A tryptophan sits on a helix of our target, a DUF6869 domain-containing protein from Bradyrhizobium, where both chains of an antibody Fv touch it. Around it lie small helical residues, several charged side chains and a loop.

Target sequence: MTNRHDLARAWIDYHRLPQREANAHPLFSAWETLDALVRDQPEAAWPIIRDLWALDPSDRMLALIAAGPVEDLLCQHGADFIGRIEQLARQEPVVRKMLGAVWGQSRMADDVWRRLKAVAGPSF

Starting Fv: VH: QVQLVQSGAEVKKPGASVKVSCKAFGYIFTHYAIHWVRQAPGQGLEWVGWIDPKNGKTNYAQKFQGRVTMTRDTSISTAYMELSRLRSDDTAVYYCARDTSFLLALAIWGQGTMVTVSS VL: DIQMTQSPSSVSASVGDRVTIACRASESILFRLNWYQQRPGKAPQLLIYAAYVLYSGVPSRFSGSGSGTDFTLTINSLQPEDFATYYCQQSNSDAETFGGGTKLEIK

Backbone model:
């Protein structure tokens, strides 16, 4: 049985693979599944995304989490999620740091971008 | 499966306009941006801009500001790029491409549309 | 705009060789770099995203590395189908840009 934690772990494990091994088909399905959830079912994606930085808060992984699922969530569904992102950033230093690697200004609503930059840590 | 199918080749005179279409299949059209990338004969790839089909927002490369207009018709899952005041150095293959959720990687490309501008 | 400089502009190599292609950004793009392969007469195809992550179906002989401003695409043990033109692309700014391309030719 696949649950939210299993998907988050598989996503992290996919992005930890050495480049020569990154085309392993079983772990790529985790990438495809989370990509589809962020796009089509963002409420289901949200707890999975939060599990990602809990599982691996290294700078490299935080940058990947920021540039992938978090940036896409804010670009596609920012009005619905920016408030939750702000709340987490106030409470969790790891979230403030991760948000410093989010981009996508031209693809976000202007107010979402302003609010993001107001709580994000410095770019890394 | 997921694919982008573009309109056919065009031959235009300098000063005219061209409008290229890009019809999307196999996914929800409004969920991904459509990018336009061109390639002059024997040259590299040049990004023209993108359109967000959900809301119609566009972002154009500075070189094309004022000459390019990107639109879409969500009822037929089709994006358009119109380039006006054509010059001979606009002769190129024009590709549409769909991004992914990750890092604006262009995973799905149309077949390309040759636009030839000659007197 | 962020400028992307690719080198070399062309390279001749034999089947079985190892080839390295460089891409340099005019300012830091973190790891927001993608690599594309374009065979003659075909649309480009995504090879690598996030500087080093292989896209689905891409052979493991391809690898990418780098972060910040300096990036590398490496092809180990070239195959006949690898003779193509390779482009890097930055996706860290609103004005996306491609490198000038590297044409890989059979020796």
């Amino acid at each position: 049985m696949t649950n939210r934690h299993d998907l988050a772990r598989a996503w992290i494990d996919y992005h930890r693979l050495p480049q020569r091994e990154a085309n392993a088909h079983p772990l790529f399905s985790a990438w495809e599944t989370l990509d589809a959830l962020v796009r089509d079912q963002p409420e289901a994606a949200w707890p999975i995304i939060r599990d990602l930085w809990a599982l691996d808060p290294s700078d490299r992984m935080l940058a990947l989490i920021a540039a992938g699922p978090v940036e896409d969530l804010l670009c596609q569904h920012g009005a619905d999620f920016i408030g939750r992102i702000e709340q987490l950033a106030r409470q969790e230093p790891v979230v403030r740091k991760m948000l410093g690697a989010v981009w996508g200004q031209s693809r976000m609503a202007d107010d979402v971008w302003r609010r993001l930059k107001a709580v994000a840590g410095p770019s890394f | 499966q997921v694919q982008l199918v573009q309109s056919g080749a065009e031959v235009k005179k300098p000063g005219a306009s061209v409008k290229v279409s890009c019809k999307a299949f196999g996914y929800i059209f409004t969920h991904y941006a459509i990018h336009w990338v061109r390639q002059a004969p024997g040259q590299g790839l040049e990004w023209v801009g993108w359109i967000d089909p959900k809301n119609g927002k566009t972002n154009y490369a500075q070189k094309f500001q004022g000459r390019v207009t990107m639109t879409r018709d969500t009822s037929i899952s089709t994006a358009y790029m119109e380039l006006s005041r054509l010059r001979s150095d606009d002769t190129a293959v024009y590709y549409c491409a769909r991004d992914t959720s990750f890092l604006l990687a262009l995973a799905i490309w149309g077949q390309g549309t040759m636009v030839t501008v000659s007197s | 705009d962020i400028q992307m400089t690719q080198s070399p502009s062309s390279v001749s190599a034999s089947v079985g060789d190892r080839v390295t292609i460089a891409c340099r950004a005019s300012e830091s793009i973190l790891f927001r770099l993608n690599w594309y392969q374009q065979r003659p007469g075909k649309a480009p195809q995504l090879l690598i995203y996030a500087a080093y992550v292989l896209y689905s179906g891409v052979p493991s002989r391809f690898s990418g590395s780098g972060s910040g401003t300096d990036f590398t695409l490496t092809i180990n043990s070239l195959q006949p189908e690898d003779f193509a033109t390779y482009y890097c692309q930055q996706s860290n700014s609103d004005a996306e840009t491609f490198g000038g391309g590297t044409k890989l030719e059979i020796k």

All structures and binding effects here are computed, and would take experiments to confirm. Antibody residues are marked heavy or light and numbered sequentially along each chain. Each variant is compared with the baseline, the best design so far.

## Light Y55Q

Does light Y55Q strengthen or weaken the complex?

Result: It is predicted to do neither. Light Tyr55 in CDR-L2 only grazes target Phe28, and glutamine finds no lasting contact, so there seems little to lose.

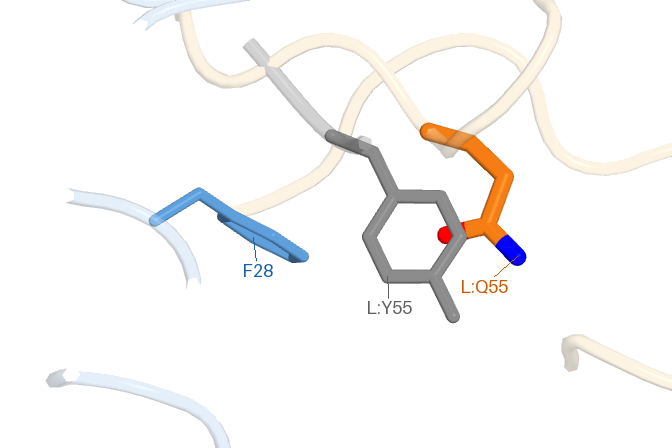
Light Y55Q beside target Phe28, with the old side chain gray, the new one orange and the target blue. The close-ups each come from a single predicted structure, whose polar contacts are dashed; some don't hold up in repeat predictions, and the text doesn't count them.

## Heavy L104W

Is heavy L104W a good or bad idea for binding?

Result: Neither, really; predicted binding holds steady. Heavy Leu104 in CDR-H3 rests against target Arg107. Tryptophan also reaches target Glu71 and Gly104, and light Glu96 gains a salt bridge to the arginine. The contacts do not explain why this brings no gain.

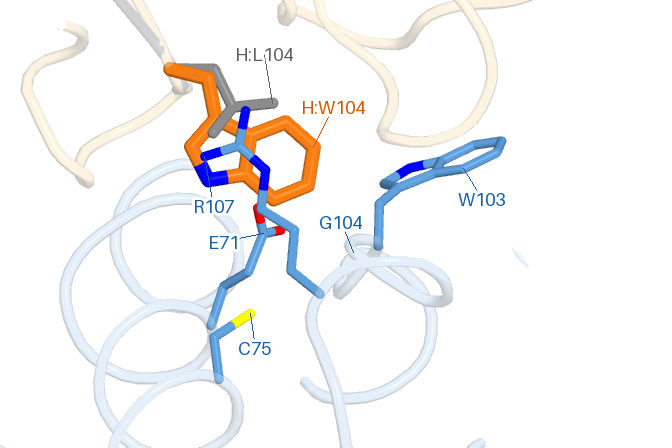
Heavy L104W with target Glu71, Gly104 and Arg107.

## Light N92F

Is light N92F affinity-enhancing, affinity-reducing or affinity-neutral?

Result: Neutral, by prediction. Light Asn92 in CDR-L3 brushes target Trp103. Phenylalanine hydrogen-bonds to it through the backbone, which needs no ring, while some contacts elsewhere disappear.

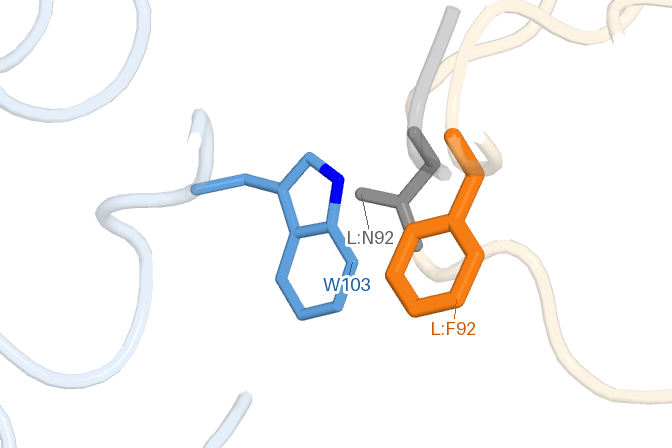
Light N92F beside target Trp103.

## Heavy H31N

Does heavy H31N bind worse than the baseline?

Result: No, they are predicted to be comparable. Heavy His31 in CDR-H1 touches target Arg39 and hydrogen-bonds to target Asp40. Asparagine keeps only the arginine contact, suggesting that the bond is dispensable.

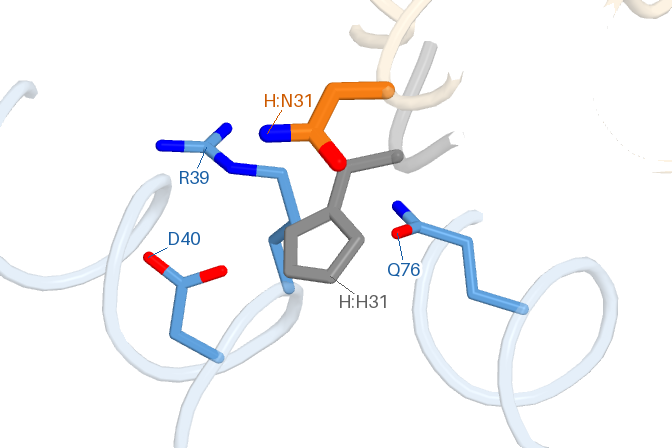
Heavy H31N with target Arg39, Asp40 and Gln76.

## Light F31Y

What happens to binding with light F31Y?

Result: It is predicted to rise, and this becomes the baseline. Light Phe31 in CDR-L1 lies against target Ala63, Leu64 and Ala67, whereas tyrosine meets target Arg60 and Ala63. A ring with a polar tip may better suit this border between hydrophobic and charged surface.

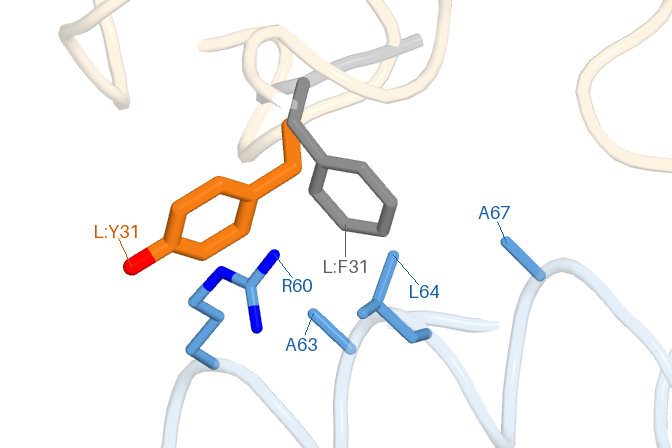
Light F31Y with target Arg60, Ala63, Leu64 and Ala67.

## Heavy H31E

Which word fits binding with heavy H31E: stronger or weaker?

Result: Weaker, in the model. Glutamate still touches target Arg39 but loses the hydrogen bond that histidine now makes to it. It also puts a negative charge near target Asp40. Since neutral asparagine is tolerated, repulsion is the likely cause.

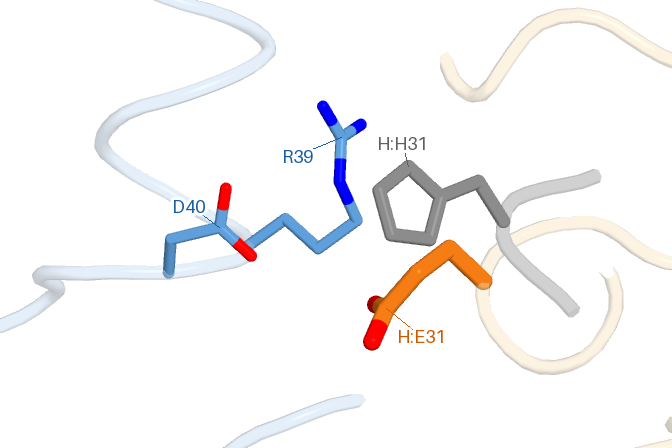
Heavy H31E with target Arg39 and Asp40.

## Heavy F102L

Does heavy F102L strengthen or weaken the complex?

Result: Neither, as computed. Heavy Phe102 in CDR-H3 contacts target His15, Trp31, Ala67 and Gly68. Leucine retains target Trp31 and Gly68, which, with contacts gained elsewhere, appears sufficient.

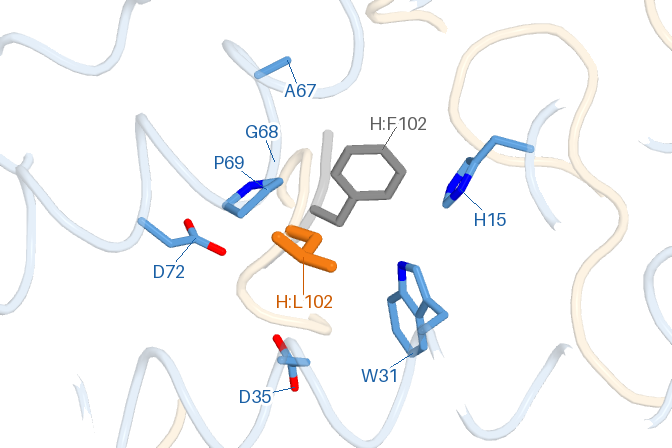
Heavy F102L with target His15, Trp31, Ala67 and Gly68.

## Light Y31D

How about light Y31D: good idea or bad?

Result: Bad idea; predicted binding drops sharply. The variant cannot be placed reliably, so its contacts are unknown. Aspartate probably cannot replace the ring's packing against target Arg60 and Ala63, despite a charge that complements arginine.

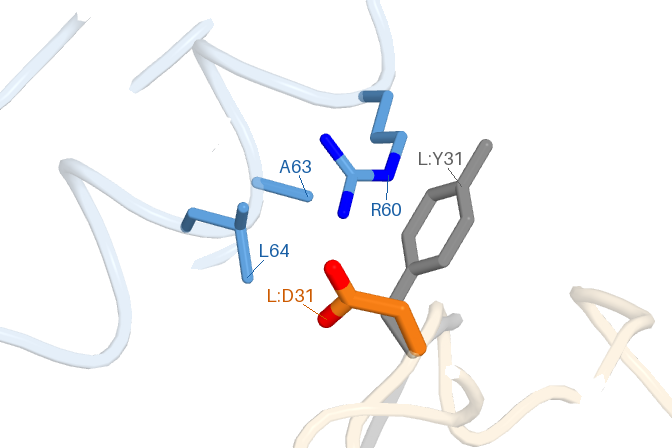
Light Y31D laid onto the earlier design's pose, with target Arg60, Ala63 and Leu64.

## Light R32V

Does light R32V count as affinity-enhancing, reducing or neutral?

Result: Strongly reducing, by prediction. Light Arg32 in CDR-L1 forms a salt bridge with target Glu71, hydrogen-bonds to the backbone of target Ala101, and leans on target Ala67 and Trp103. Valine yields no trustworthy pose, plausibly because it has neither the reach nor the polar tip.

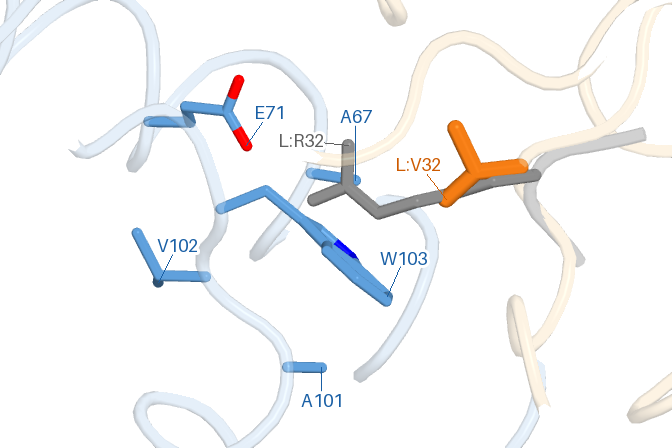
Light R32V with target Ala67, Glu71, Ala101 and Trp103.

## Light R32K

Is light R32K worse at binding than the baseline?

Result: Yes, it is predicted to be far worse. With lysine, the complex again has no dependable arrangement. Charge alone seems insufficient: arginine's flat, branched tip can engage target Glu71 and the target Ala101 backbone together, which a single amine may struggle to do.

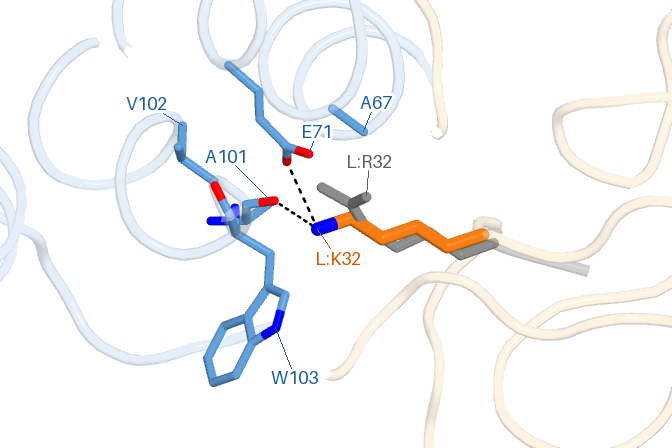
Light R32K with target Ala67, Glu71, Ala101 and Trp103.

## Heavy W50E

Where does binding go with heavy W50E?

Result: It is expected to go down. Heavy Trp50 in CDR-H2 presses against target Arg107, while glutamate holds no steady contact despite its opposite charge. A broad ring apparently serves better here.

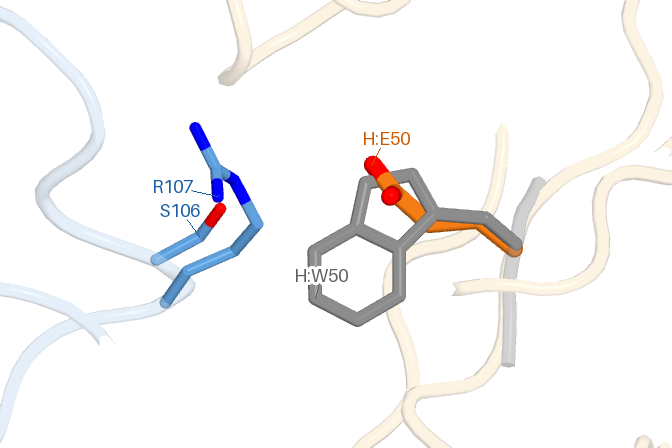
Heavy W50E with target Ser106 and Arg107.

## Heavy L103Y

Stronger or weaker: which describes binding with heavy L103Y?

Result: Stronger, by prediction, and the replacement joins the baseline. Heavy Leu103 in CDR-H3 touches only target Ala67. Tyrosine spreads over target Leu64, Ala67 and Gly68 and hydrogen-bonds to that leucine's backbone. The small residues on this helix probably leave room for a ring. Neighbouring heavy Phe102 also trades target Ala67 for Leu34, Asp35 and Asp72.

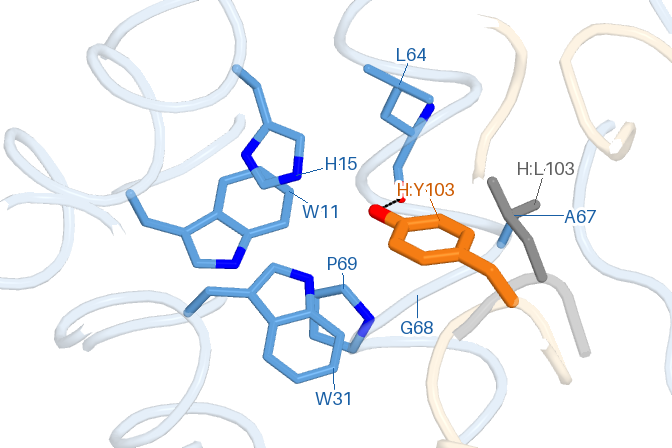
Heavy L103Y with target Leu64, Ala67 and Gly68.

## Heavy A33Y and light S93P

Do heavy A33Y and light S93P together strengthen or weaken the complex?

Result: They strengthen it in the model, and both carry forward. Heavy Ala33 in CDR-H1 has no stable contact, whereas tyrosine lies against target Arg107 and hydrogen-bonds to it.

In CDR-L3, proline gives up serine's side-chain bond to target Ser106 but keeps the backbone one, still touches target Arg107 and adds target Gly104. It may also stiffen the loop. Neither replacement is tested alone, so the credit cannot be divided.

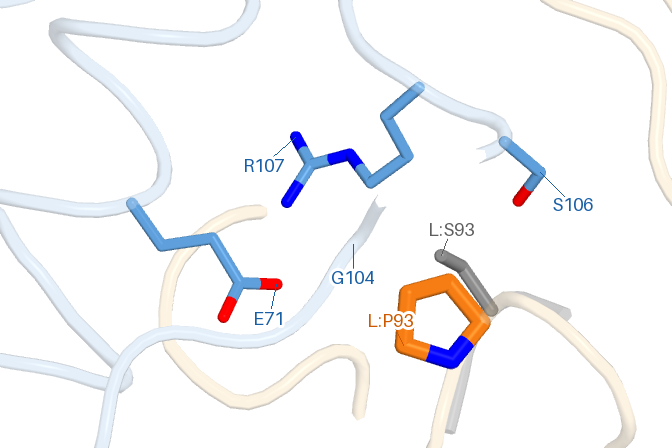
Light S93P with target Gly104, Ser106 and Arg107.

## Heavy F102W

Heavy F102W: good or bad for binding?

Result: Neither; computed binding stays level. Tryptophan keeps most of phenylalanine's contacts, reaches target Trp11 and hydrogen-bonds to target Asp72. Heavy Ser101 loses its own bond to that aspartate and heavy Thr100 leaves target Trp31, so the changes may cancel.

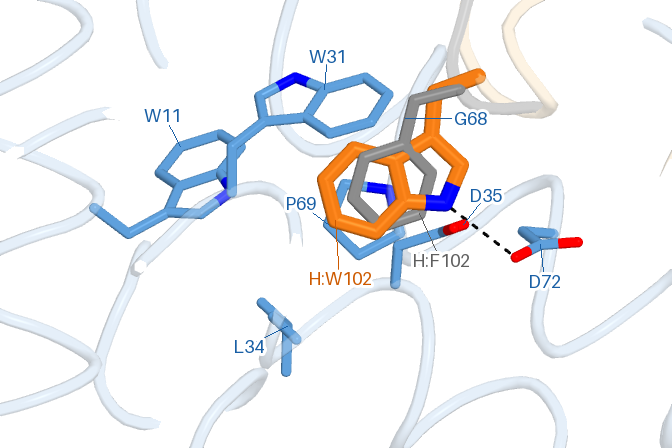
Heavy F102W with target Trp11, Trp31 and Asp72.

## Light Y49V and light D94T

Is the pairing of light Y49V and D94T affinity-enhancing, reducing or neutral?

Result: It is predicted to be neutral. In the framework, light Tyr49 skims target Tyr14, Phe28 and Trp31, while valine settles against the tryptophan. In CDR-L3, threonine still bonds to target Ser106 but lacks aspartate's contacts with target Gly104 and Gln105. Both replacements may be harmless, or one may offset the other.

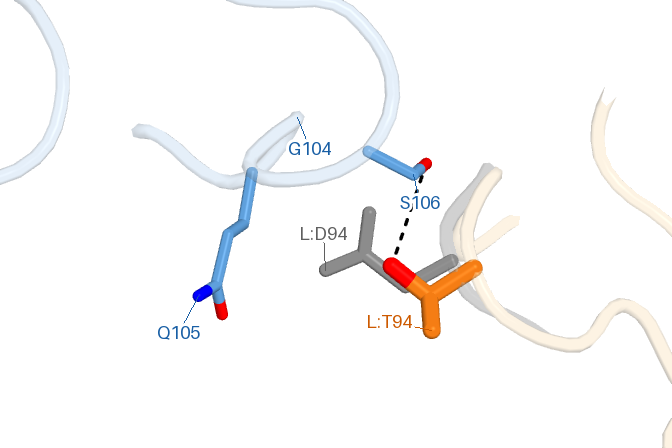
Light D94T with target Gly104, Gln105 and Ser106.

## Light V53L

Does light V53L bind worse than the baseline?

Result: No, it is predicted to bind better, and it is kept. Light Val53 in CDR-L2 touches target Tyr14, and the longer leucine also reaches target His15. This wider packing seems to outweigh the loss of heavy Tyr103's bond to the target Leu64 backbone.

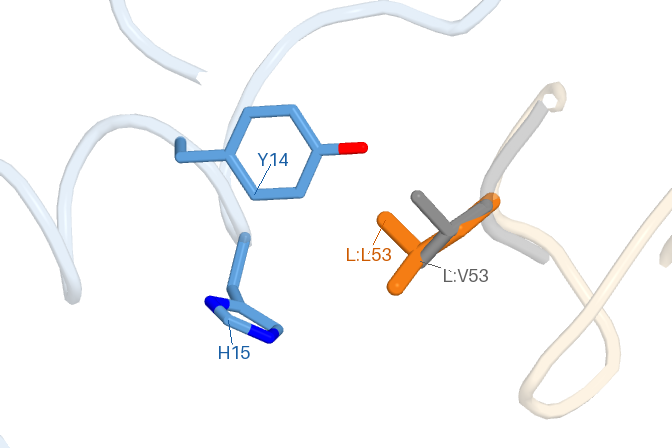
Light V53L with target Tyr14 and His15.

## Heavy F102Y and light R32L

What happens to binding with heavy F102Y plus light R32L?

Result: It is predicted to fall, so the baseline stands. Tyrosine preserves most of phenylalanine's packing and bonds to the backbone of target Asp35. Leucine still touches target Ala67 and Trp103 but loses arginine's links to target Glu71 and Ala101. Earlier variants make the missing arginine the likelier cause, though this pair does not isolate it.

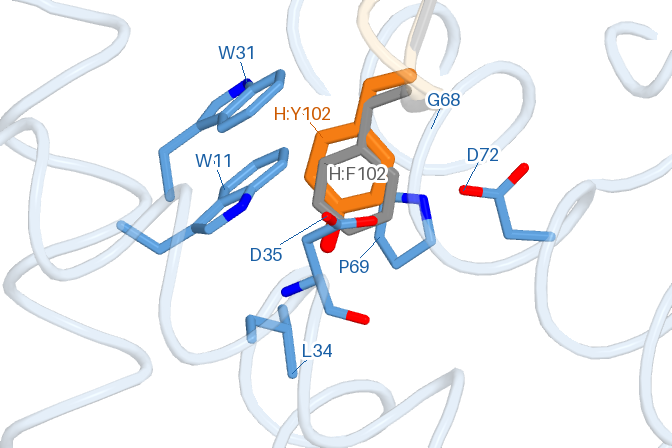
Heavy F102Y with target Trp11, Trp31, Asp35 and Asp72.

## What the target wants

The best design carries heavy A33Y and L103Y with light F31Y, V53L and S93P, and is predicted to bind far better than the start.

Its sequence: VH: QVQLVQSGAEVKKPGASVKVSCKAFGYIFTHYYIHWVRQAPGQGLEWVGWIDPKNGKTNYAQKFQGRVTMTRDTSISTAYMELSRLRSDDTAVYYCARDTSFYLALAIWGQGTMVTVSS VL: DIQMTQSPSSVSASVGDRVTIACRASESILYRLNWYQQRPGKAPQLLIYAAYLLYSGVPSRFSGSGSGTDFTLTINSLQPEDFATYYCQQSNPDAETFGGGTKLEIK

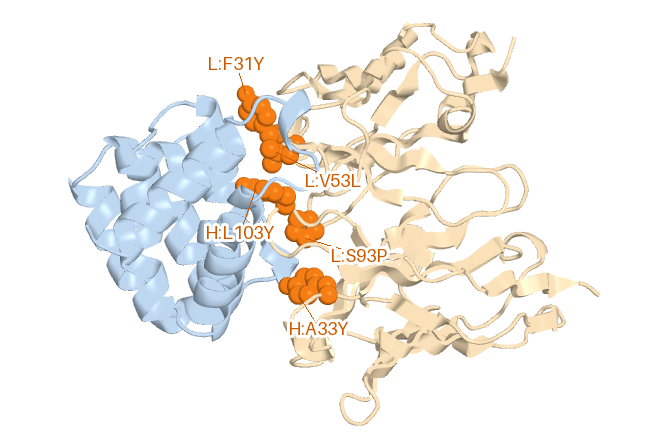
The final complex, with the target pale blue, the antibody pale orange and side chains that differ from the start as orange spheres.

The predictions favor arginine at light 32, linking target Glu71 to the target Ala101 backbone. They favor tyrosines at light 31 and heavy 103 along the target helix from Arg60 to Gly68, and leucine at light 53 against target Tyr14 and His15. Around target Arg107, they prefer heavy Trp50 and the combination of heavy Tyr33 with light Pro93. Heavy 102 covers target Trp31 about equally well with phenylalanine, leucine or tryptophan.

The models argue against replacing light Arg32, even with lysine, exchanging the rings at light 31 or heavy 50 for acids, and placing a negative charge at heavy 31 beside target Asp40. At those last three positions, a nearby target arginine is not enough to make an acidic side chain pay off.